The nanobody covered a surface made mostly of loops, with a few helical residues and one strand residue, on a Phage-Barnase-EndoU-ColicinE5/D-RelE like nuclease 3 domain-containing protein from Paenibacillus. All structures and effects on binding described here were computed, and none was measured.

Target sequence, possibly a single domain of the protein: MTSDRVIIGRVTEEVLSMLSLSYGEKEIVLWKDRIKYLDKHRADFSSDEAFEKHIKLIPQIIEKPDYVGLHPKGDSIQYIKRIDELMLVAVRISNNKNWAFRSSYPISQETFDTYIASGSVKRVDEDS

Starting nanobody (VHH): EVQLVESGGGLVQAGGSLRLSCVASGITYDNHWMAWYRQPPGNERDWVATIQHRNAYYADSVKGRFTVSRDNAKNTLYLQMNSLEPEDTATYYCWDINYNIWGQGTLVTVSS

In silico complex, binder last:
Amino acid sequence: MTSDRVIIGRVTEEVLSMLSLSYGEKEIVLWKDRIKYLDKHRADFSSDEAFEKHIKLIPQIIEKPDYVGLHPKGDSIQYIKRIDELMLVAVRISNNKNWAFRSSYPISQETFDTYIASGSVKRVDEDS
Amino acid sequence: EVQLVESGGGLVQAGGSLRLSCVASGITYDNHWMAWYRQPPGNERDWVATIQHRNAYYADSVKGRFTVSRDNAKNTLYLQMNSLEPEDTATYYCWDINYNIWGQGTLVTVSS
């Protein structure tokens, strides 16, 4: 199974500190069997080209998110960035050495506004 | 040393109510994400409720029946469980999400 994975980013000390999580930094792995899971969200985009564009940018969303948050279940970190769509990337929290990519999909402005109002996501200040 | 200790579990008839407590020692947790999970017999742990600051979140199966709250002066997390059903039978655990510390659990049995 280890040969069927790709490193797509890292959960940095900055993100962990923003969320007040007591873990060390983690590499984020995408397991190949998760790629077909992403395909379930193809219809959420205006075209196949839009889908492919956004999927290719998942590592950039992790590296330079606009917002980060913790899922209320406490079991994943959410990275959010505006590209053409407002994209969410979910990474599973675990006691493992590496954390696993869970899913990615566009979210509506209404969903995002709910996350902001509830305080479940925080803006990342690039120059602070 | 950080410890979480749950209490308040027991046997209750369907339709009844029970309040669980989770006392934290060794931390000030007023900004922490604190959650209740439960493990039904022979099953995996399921999420029940989470509280962070003033925001509370609930699993659909308990929404409207369960209320999570905290008393910061007592460093205690509560789960008020009303209109209990036999399907609520489980060991209930509290979890400090920020520190990744779990309590040892308290058993709730709901009889029909």
């Amino acid at each position: 199974m280890t040969s069927d994975r790709v490193i797509i980013g890292r959960v940095t000390e900055e993100v962990l500190s923003m969320l007040s999580l007591s873990y060390g930094e983690k590499e984020i792995v995408l397991w190949k069997d998760r790629i077909k899971y992403l395909d379930k969200h193809r219809a959420d985009f205006s075209s196949d080209e839009a889908f492919e564009k956004h999927i290719k940018l998942i590592p950039q969303i992790i590296e330079k998110p606009d917002y980060v948050g913790l899922h209320p279940k406490g079991d994943s970190i959410q990275y959010i960035k505006r590209i053409d769509e407002l994209m969410l990337v979910a990474v599973r929290i675990s006691n493992n050495k590496n954390w696993a990519f869970r899913s990615s999909y566009p979210i509506s402005q209404e969903t995002f506004d709910t996350y902001i109002a509830s305080g479940s996501v925080k803006r990342v200040d690039e120059d602070s | 040393e950080v410890q979480l200790v749950e209490s308040g579990g027991g046997l209750v008839q369907a339709g009844g109510s029970l309040r669980l407590s989770c006392v934290a020692s060794g931390i000030t947790y007023d900004n922490h994400w604190m959650a209740w999970y439960r493990q039904p017999p022979g099953n995996e742990r399921d999420w029940v409720a989470t509280i962070q600051h003033r925001n509370a979140y609930y699993a659909d199966s308990v929404k409207g029946r369960f209320t999570v709250s905290r008393d910061n002066a007592k460093n205690t997390l509560y789960l008020q469980m009303n209109s209990l059903e036999p399907e609520d039978t489980a060991t209930y655990y509290c979890w400090d999400i920020n520190y990744n510390i779990w309590g040892q659990g308290t058993l709730v049995t709901v009889s029909s």

Residues were numbered sequentially along each chain, without an antibody numbering scheme. The site comprised target residues L19–Y23, L70, P72–G74 and A117–G119. Each trial mutated the current lead, initially the starting nanobody, and was compared with it.

In trial 1, Y57N greatly reduced predicted binding. Y57 in CDR2 had rested against target P72, whereas the mutant could not be placed reliably on the target. Aromatic rings stack well on proline, and the small, polar asparagine probably could not replace that surface.

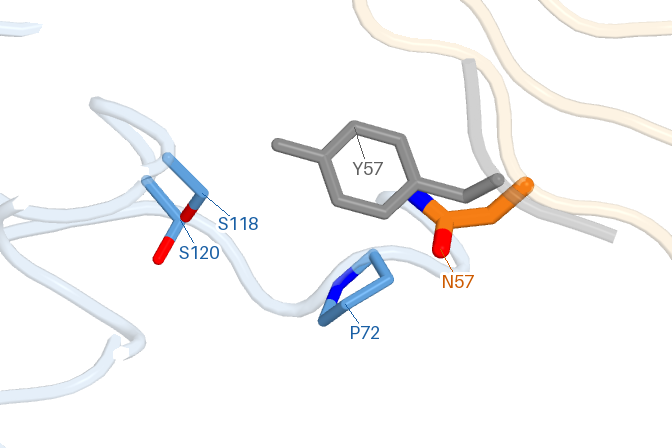
Y57N near target P72, S118 and S120, with the old side chain gray, the new one orange and target residues blue. In every panel, a dashed line is a polar contact in that particular model; the text follows the consensus of the predictions, so the two can differ.

Trial 2, W33M+I97L, caused a large decrease in predicted affinity. W33 in CDR1 had contacted target L70 and S120, and I97 in CDR3 had lain against target G74. Both replacements were hydrophobic but differently shaped, and no dependable complex emerged. The loss could not be assigned to either alone.

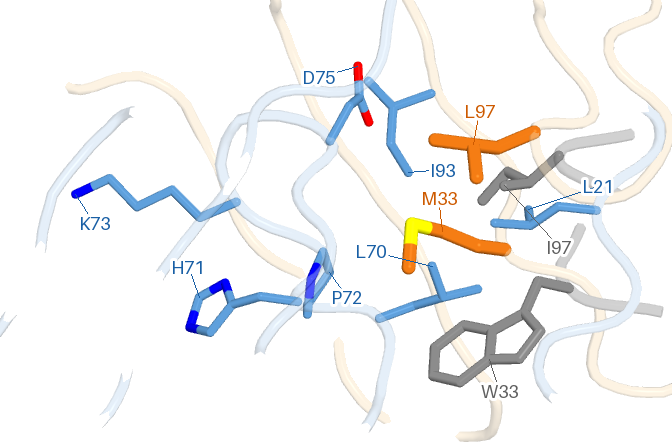
W33M+I97L with target L21, L70, H71, P72, K73, D75 and I93.

With N98M in trial 3, predicted binding was sharply reduced. N98 in CDR3 had hydrogen-bonded to the backbone of target L19 and S20 and made a main-chain bond with target S22. The mutant's placement was uncertain, plausibly because methionine lacks an amide to pair with exposed backbone.

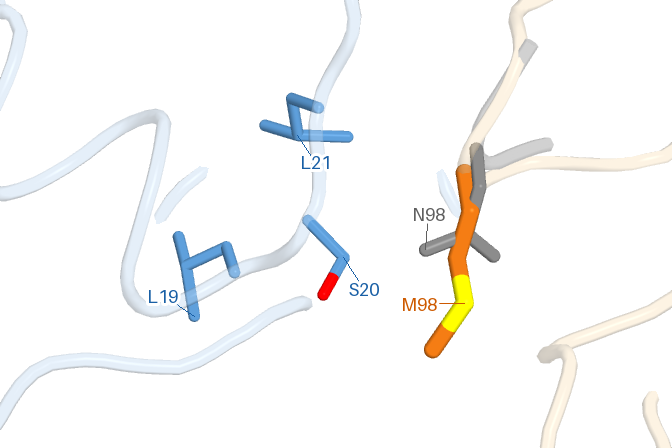
N98M with target L19, S20 and L21.

In trial 4, H32N+Y57F increased predicted affinity and became the current lead. Position 32 in CDR1 made no consistent target contact with either side chain. F57 kept the contact with target P72 and added one with target S118. This suggested a better fit for the ring without its hydroxyl, although the two mutations were not tested separately.

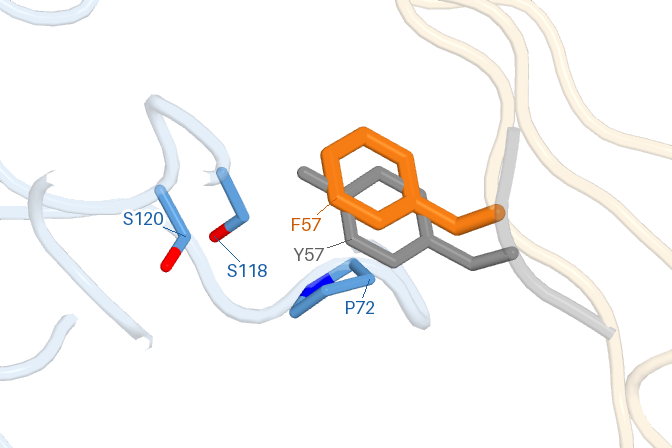
Y57F with target P72, S118 and S120.

R54S, in trial 5, left predicted binding essentially unchanged and was not retained. Neither arginine nor serine at this CDR2 position engaged the target persistently, consistent with the charge contributing little.

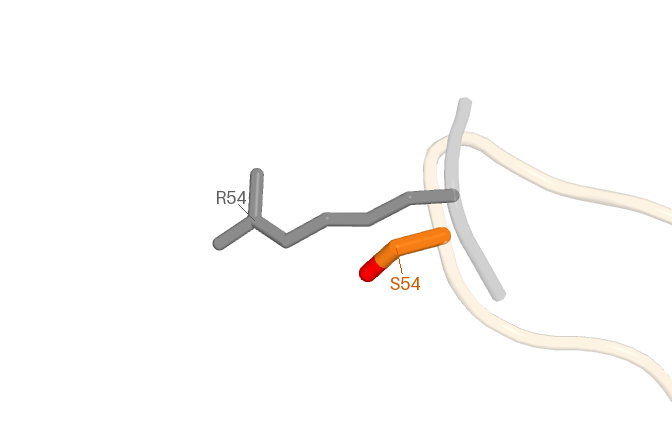
R54S, with no target residue near enough to be drawn.

Predicted affinity decreased steeply with F57L in trial 6. The phenyl ring had touched target P72 and S118, and the leucine variant had no well-defined binding mode. Hydrophobicity alone therefore seemed insufficient where a flat ring had met the proline.

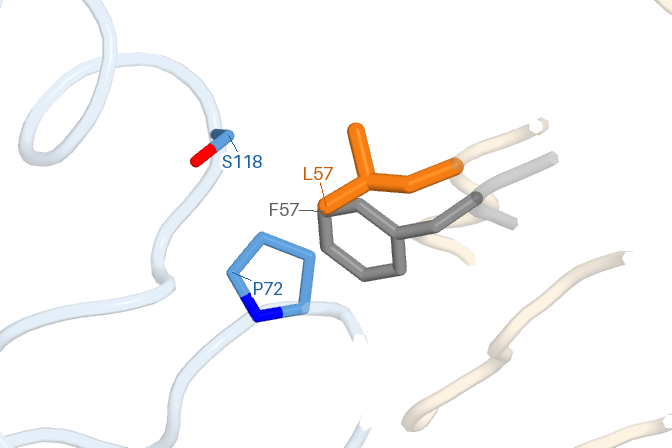
F57L with target P72 and S118.

Trial 7 introduced Y99Q, which greatly improved predicted binding and was carried forward. Tyrosine and glutamine at this CDR3 position both only grazed target S22, so the contacts did not explain the gain.

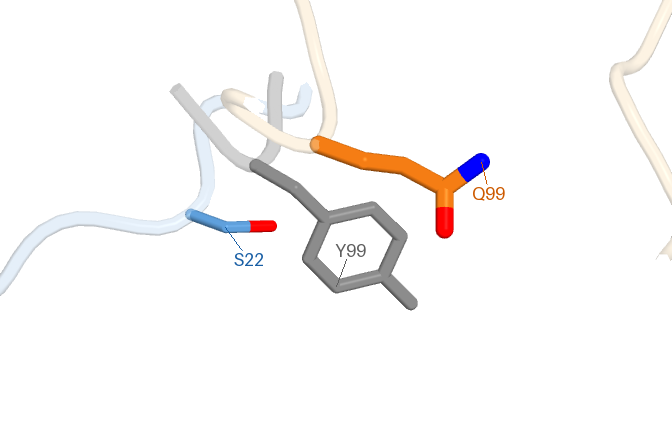
Y99Q with target S22.

In trial 8, W33R increased predicted affinity and joined the current lead. The tryptophan had lain against target L70, P72 and S120. Arginine kept the L70 contact and hydrogen-bonded to the backbone of target L19, while binder N98 lost its own bond to that residue. Arginine probably suited the site because its aliphatic stem could rest on a leucine while its guanidinium reached a backbone carbonyl.

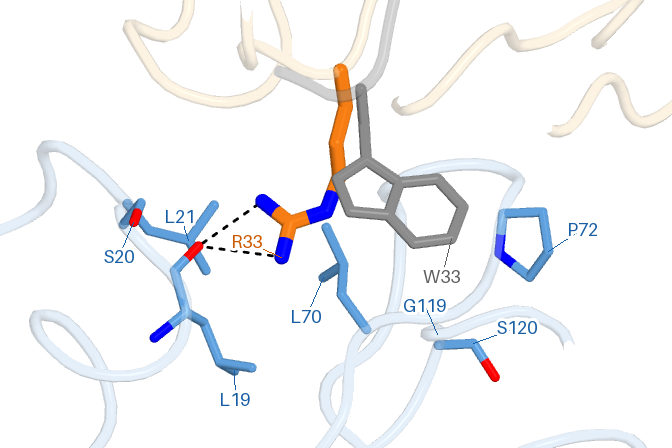
W33R with target L19, S20, L21, L70, P72, G119 and S120.

R33N reduced predicted binding in trial 9. Asparagine lost the hydrogen bond to target L19 and only brushed target L70. Binder N98 regained its bond to L19, but binder W47 in the framework lost contact with target P72. The shorter side chain apparently could not span the space that arginine or tryptophan had occupied.

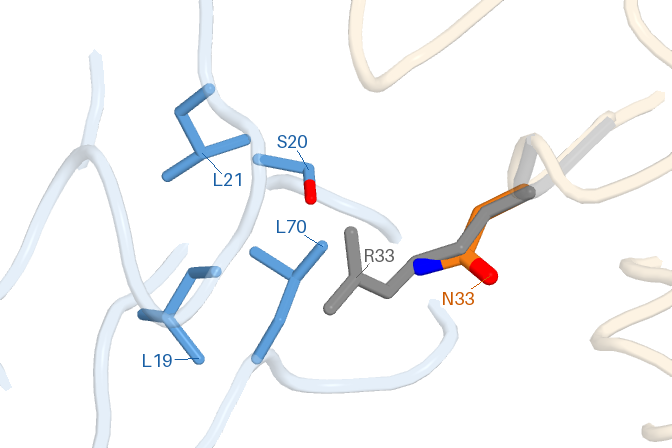
R33N with target L19, S20, L21 and L70.

Trial 10, T50Y, produced a large decrease in predicted affinity. T50 in CDR2 had both touched target P72 and hydrogen-bonded to its backbone. No reliable arrangement was found for the mutant, whose much larger side chain may have broken that bond and crowded the target loop.

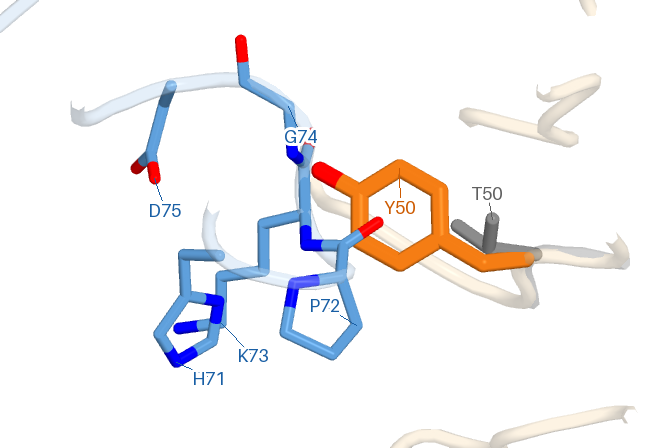
T50Y, overlaid on the current lead's pose, with target H71, P72, K73, G74 and D75.

In trial 11, F57L was repeated in the current lead, now carrying R33 and Q99, and predicted binding was again greatly reduced. With the ring removed from target P72 and S118, the complex was once more poorly defined. The gains elsewhere had evidently not made the ring dispensable.

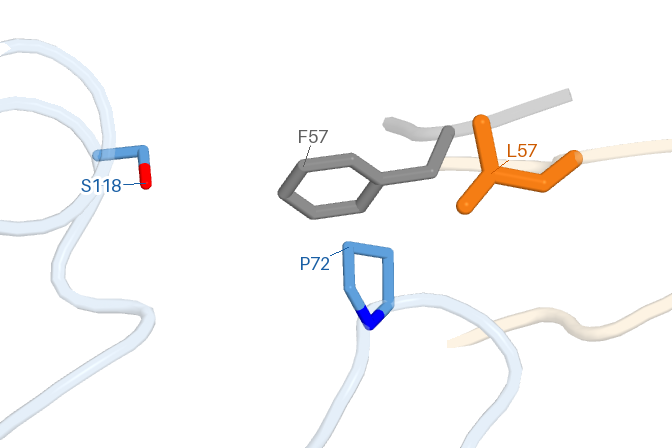
F57L with target P72 and S118.

I97P, in trial 12, strongly decreased predicted affinity. Isoleucine had covered target G74, where the absence of a side chain allows a close approach to the backbone. Proline gave no trustworthy model of the complex, and may have removed that cover or distorted CDR3.

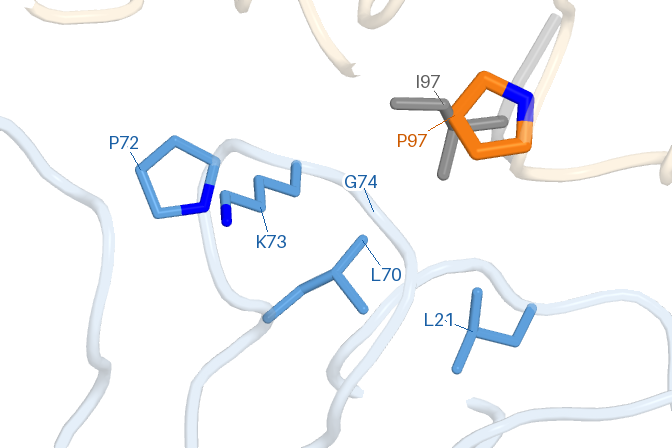
I97P with target L21, L70, P72, K73 and G74.

Trial 13 combined N55W+I97D, and predicted binding was severely reduced. N55 in CDR2 had hydrogen-bonded to the backbone of target S118, and I97 had contacted target G74. The mutant's contacts could not be established. A bulky indole or a partly buried carboxylate could each have been costly, but their effects were not separated.

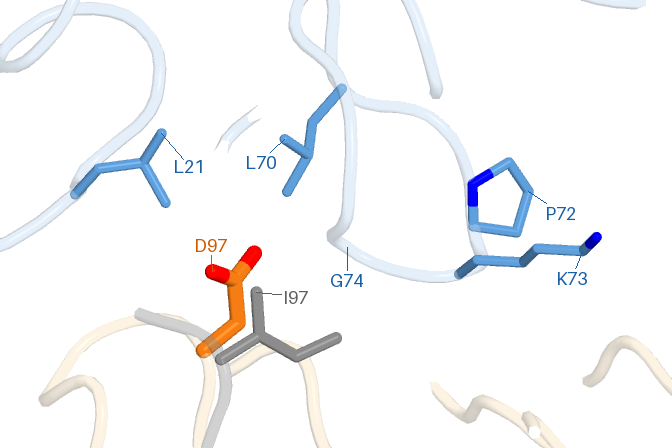
I97D, overlaid on the current lead's pose, with target L21, L70, P72, K73 and G74.

With N55L in trial 14, predicted affinity stayed about the same, and the current lead kept N55. Leucine exchanged the hydrogen bond to target S118 for a van der Waals contact with the same residue, suggesting that this bond was replaceable.

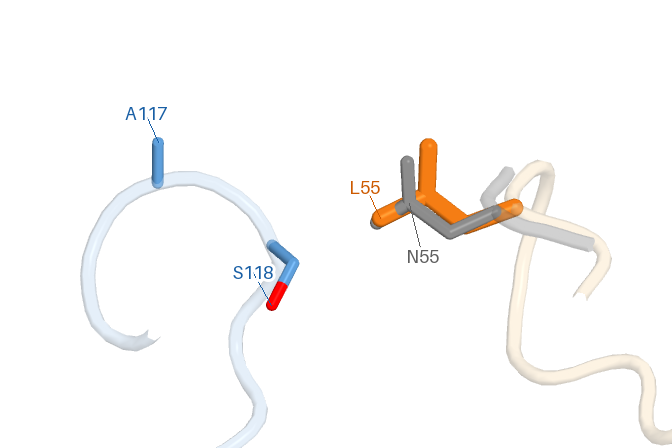
N55L with target A117 and S118.

In trial 15, I97E+Q99Y greatly reduced predicted binding. I97 had sat against target G74 and Q99 had skimmed target S22, but the double mutant could not be positioned with confidence. Q99Y reversed an earlier large gain, and I97E put a charge at a nonpolar contact, so either or both could have been responsible.

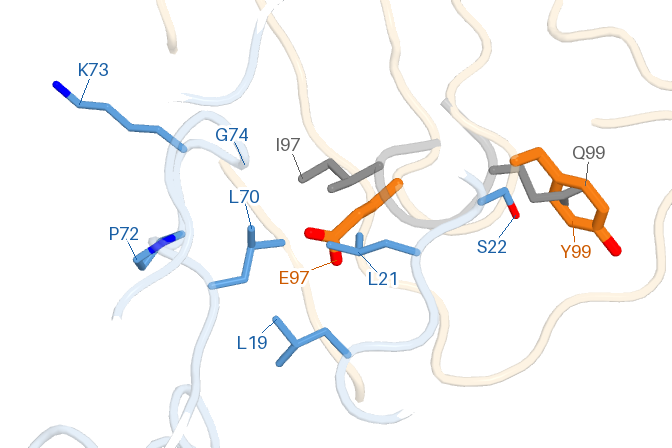
I97E+Q99Y, overlaid on the current lead's pose, with target L19, L21, S22, L70, P72, K73 and G74.

F57I, in trial 16, led to a steep decrease in predicted affinity. The ring's contacts with target P72 and S118 gave way to an uncertain binding mode. Like leucine and asparagine, isoleucine lacks an aromatic face, the likeliest common reason for the losses at this position.

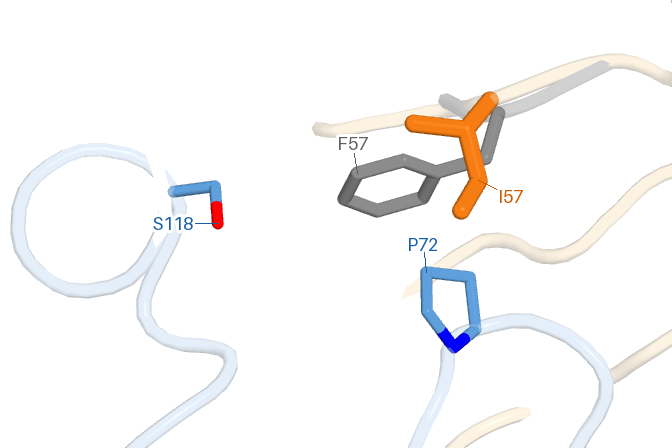
F57I, overlaid on the current lead's pose, with target P72 and S118.

The best design was that of trial 8, H32N+W33R+Y57F+Y99Q, whose predicted binding was greatly improved over the start.

Final sequence: EVQLVESGGGLVQAGGSLRLSCVASGITYDNNRMAWYRQPPGNERDWVATIQHRNAFYADSVKGRFTVSRDNAKNTLYLQMNSLEPEDTATYYCWDINQNIWGQGTLVTVSS

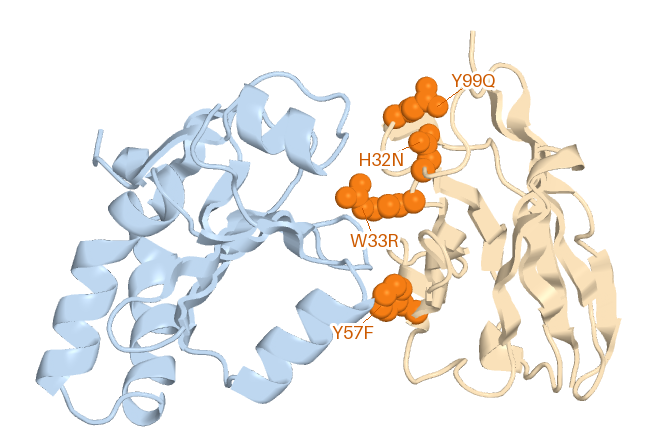
The whole final complex, with the target pale blue, the binder pale orange and side chains that differ from the start as orange spheres.

Overall, the predictions favored a binder that surrounded the target's P72–G74 loop and offered hydrogen bonds to exposed backbone. Binder W47, T50 and F57 met target P72, binder Y37 bonded to the backbone of target K73, and binder W95 and I97 covered target G74. Along the target's L19–Y23 segment, binder R33 bonded to L19, binder N98 to S22 and binder N100 to Y23. Of these binder residues, Y37, W47, W95 and N100 were never varied, so their roles rested on modelled contacts alone.

The preferred binder side chains were an aromatic ring at 57, a long hydrogen-bond donor such as arginine at 33, and the small, polar threonine at 50 and asparagine at 98. Isoleucine was favored at 97, although only proline was tested there in isolation. Glutamine was strongly preferred to tyrosine at 99 for reasons the contacts did not reveal, while 54 tolerated serine and 55 tolerated leucine. The predictions argued against nonaromatic residues at 57, a short side chain at 33, bulk at 50, methionine at 98, and proline or, less certainly, acidic residues at 97.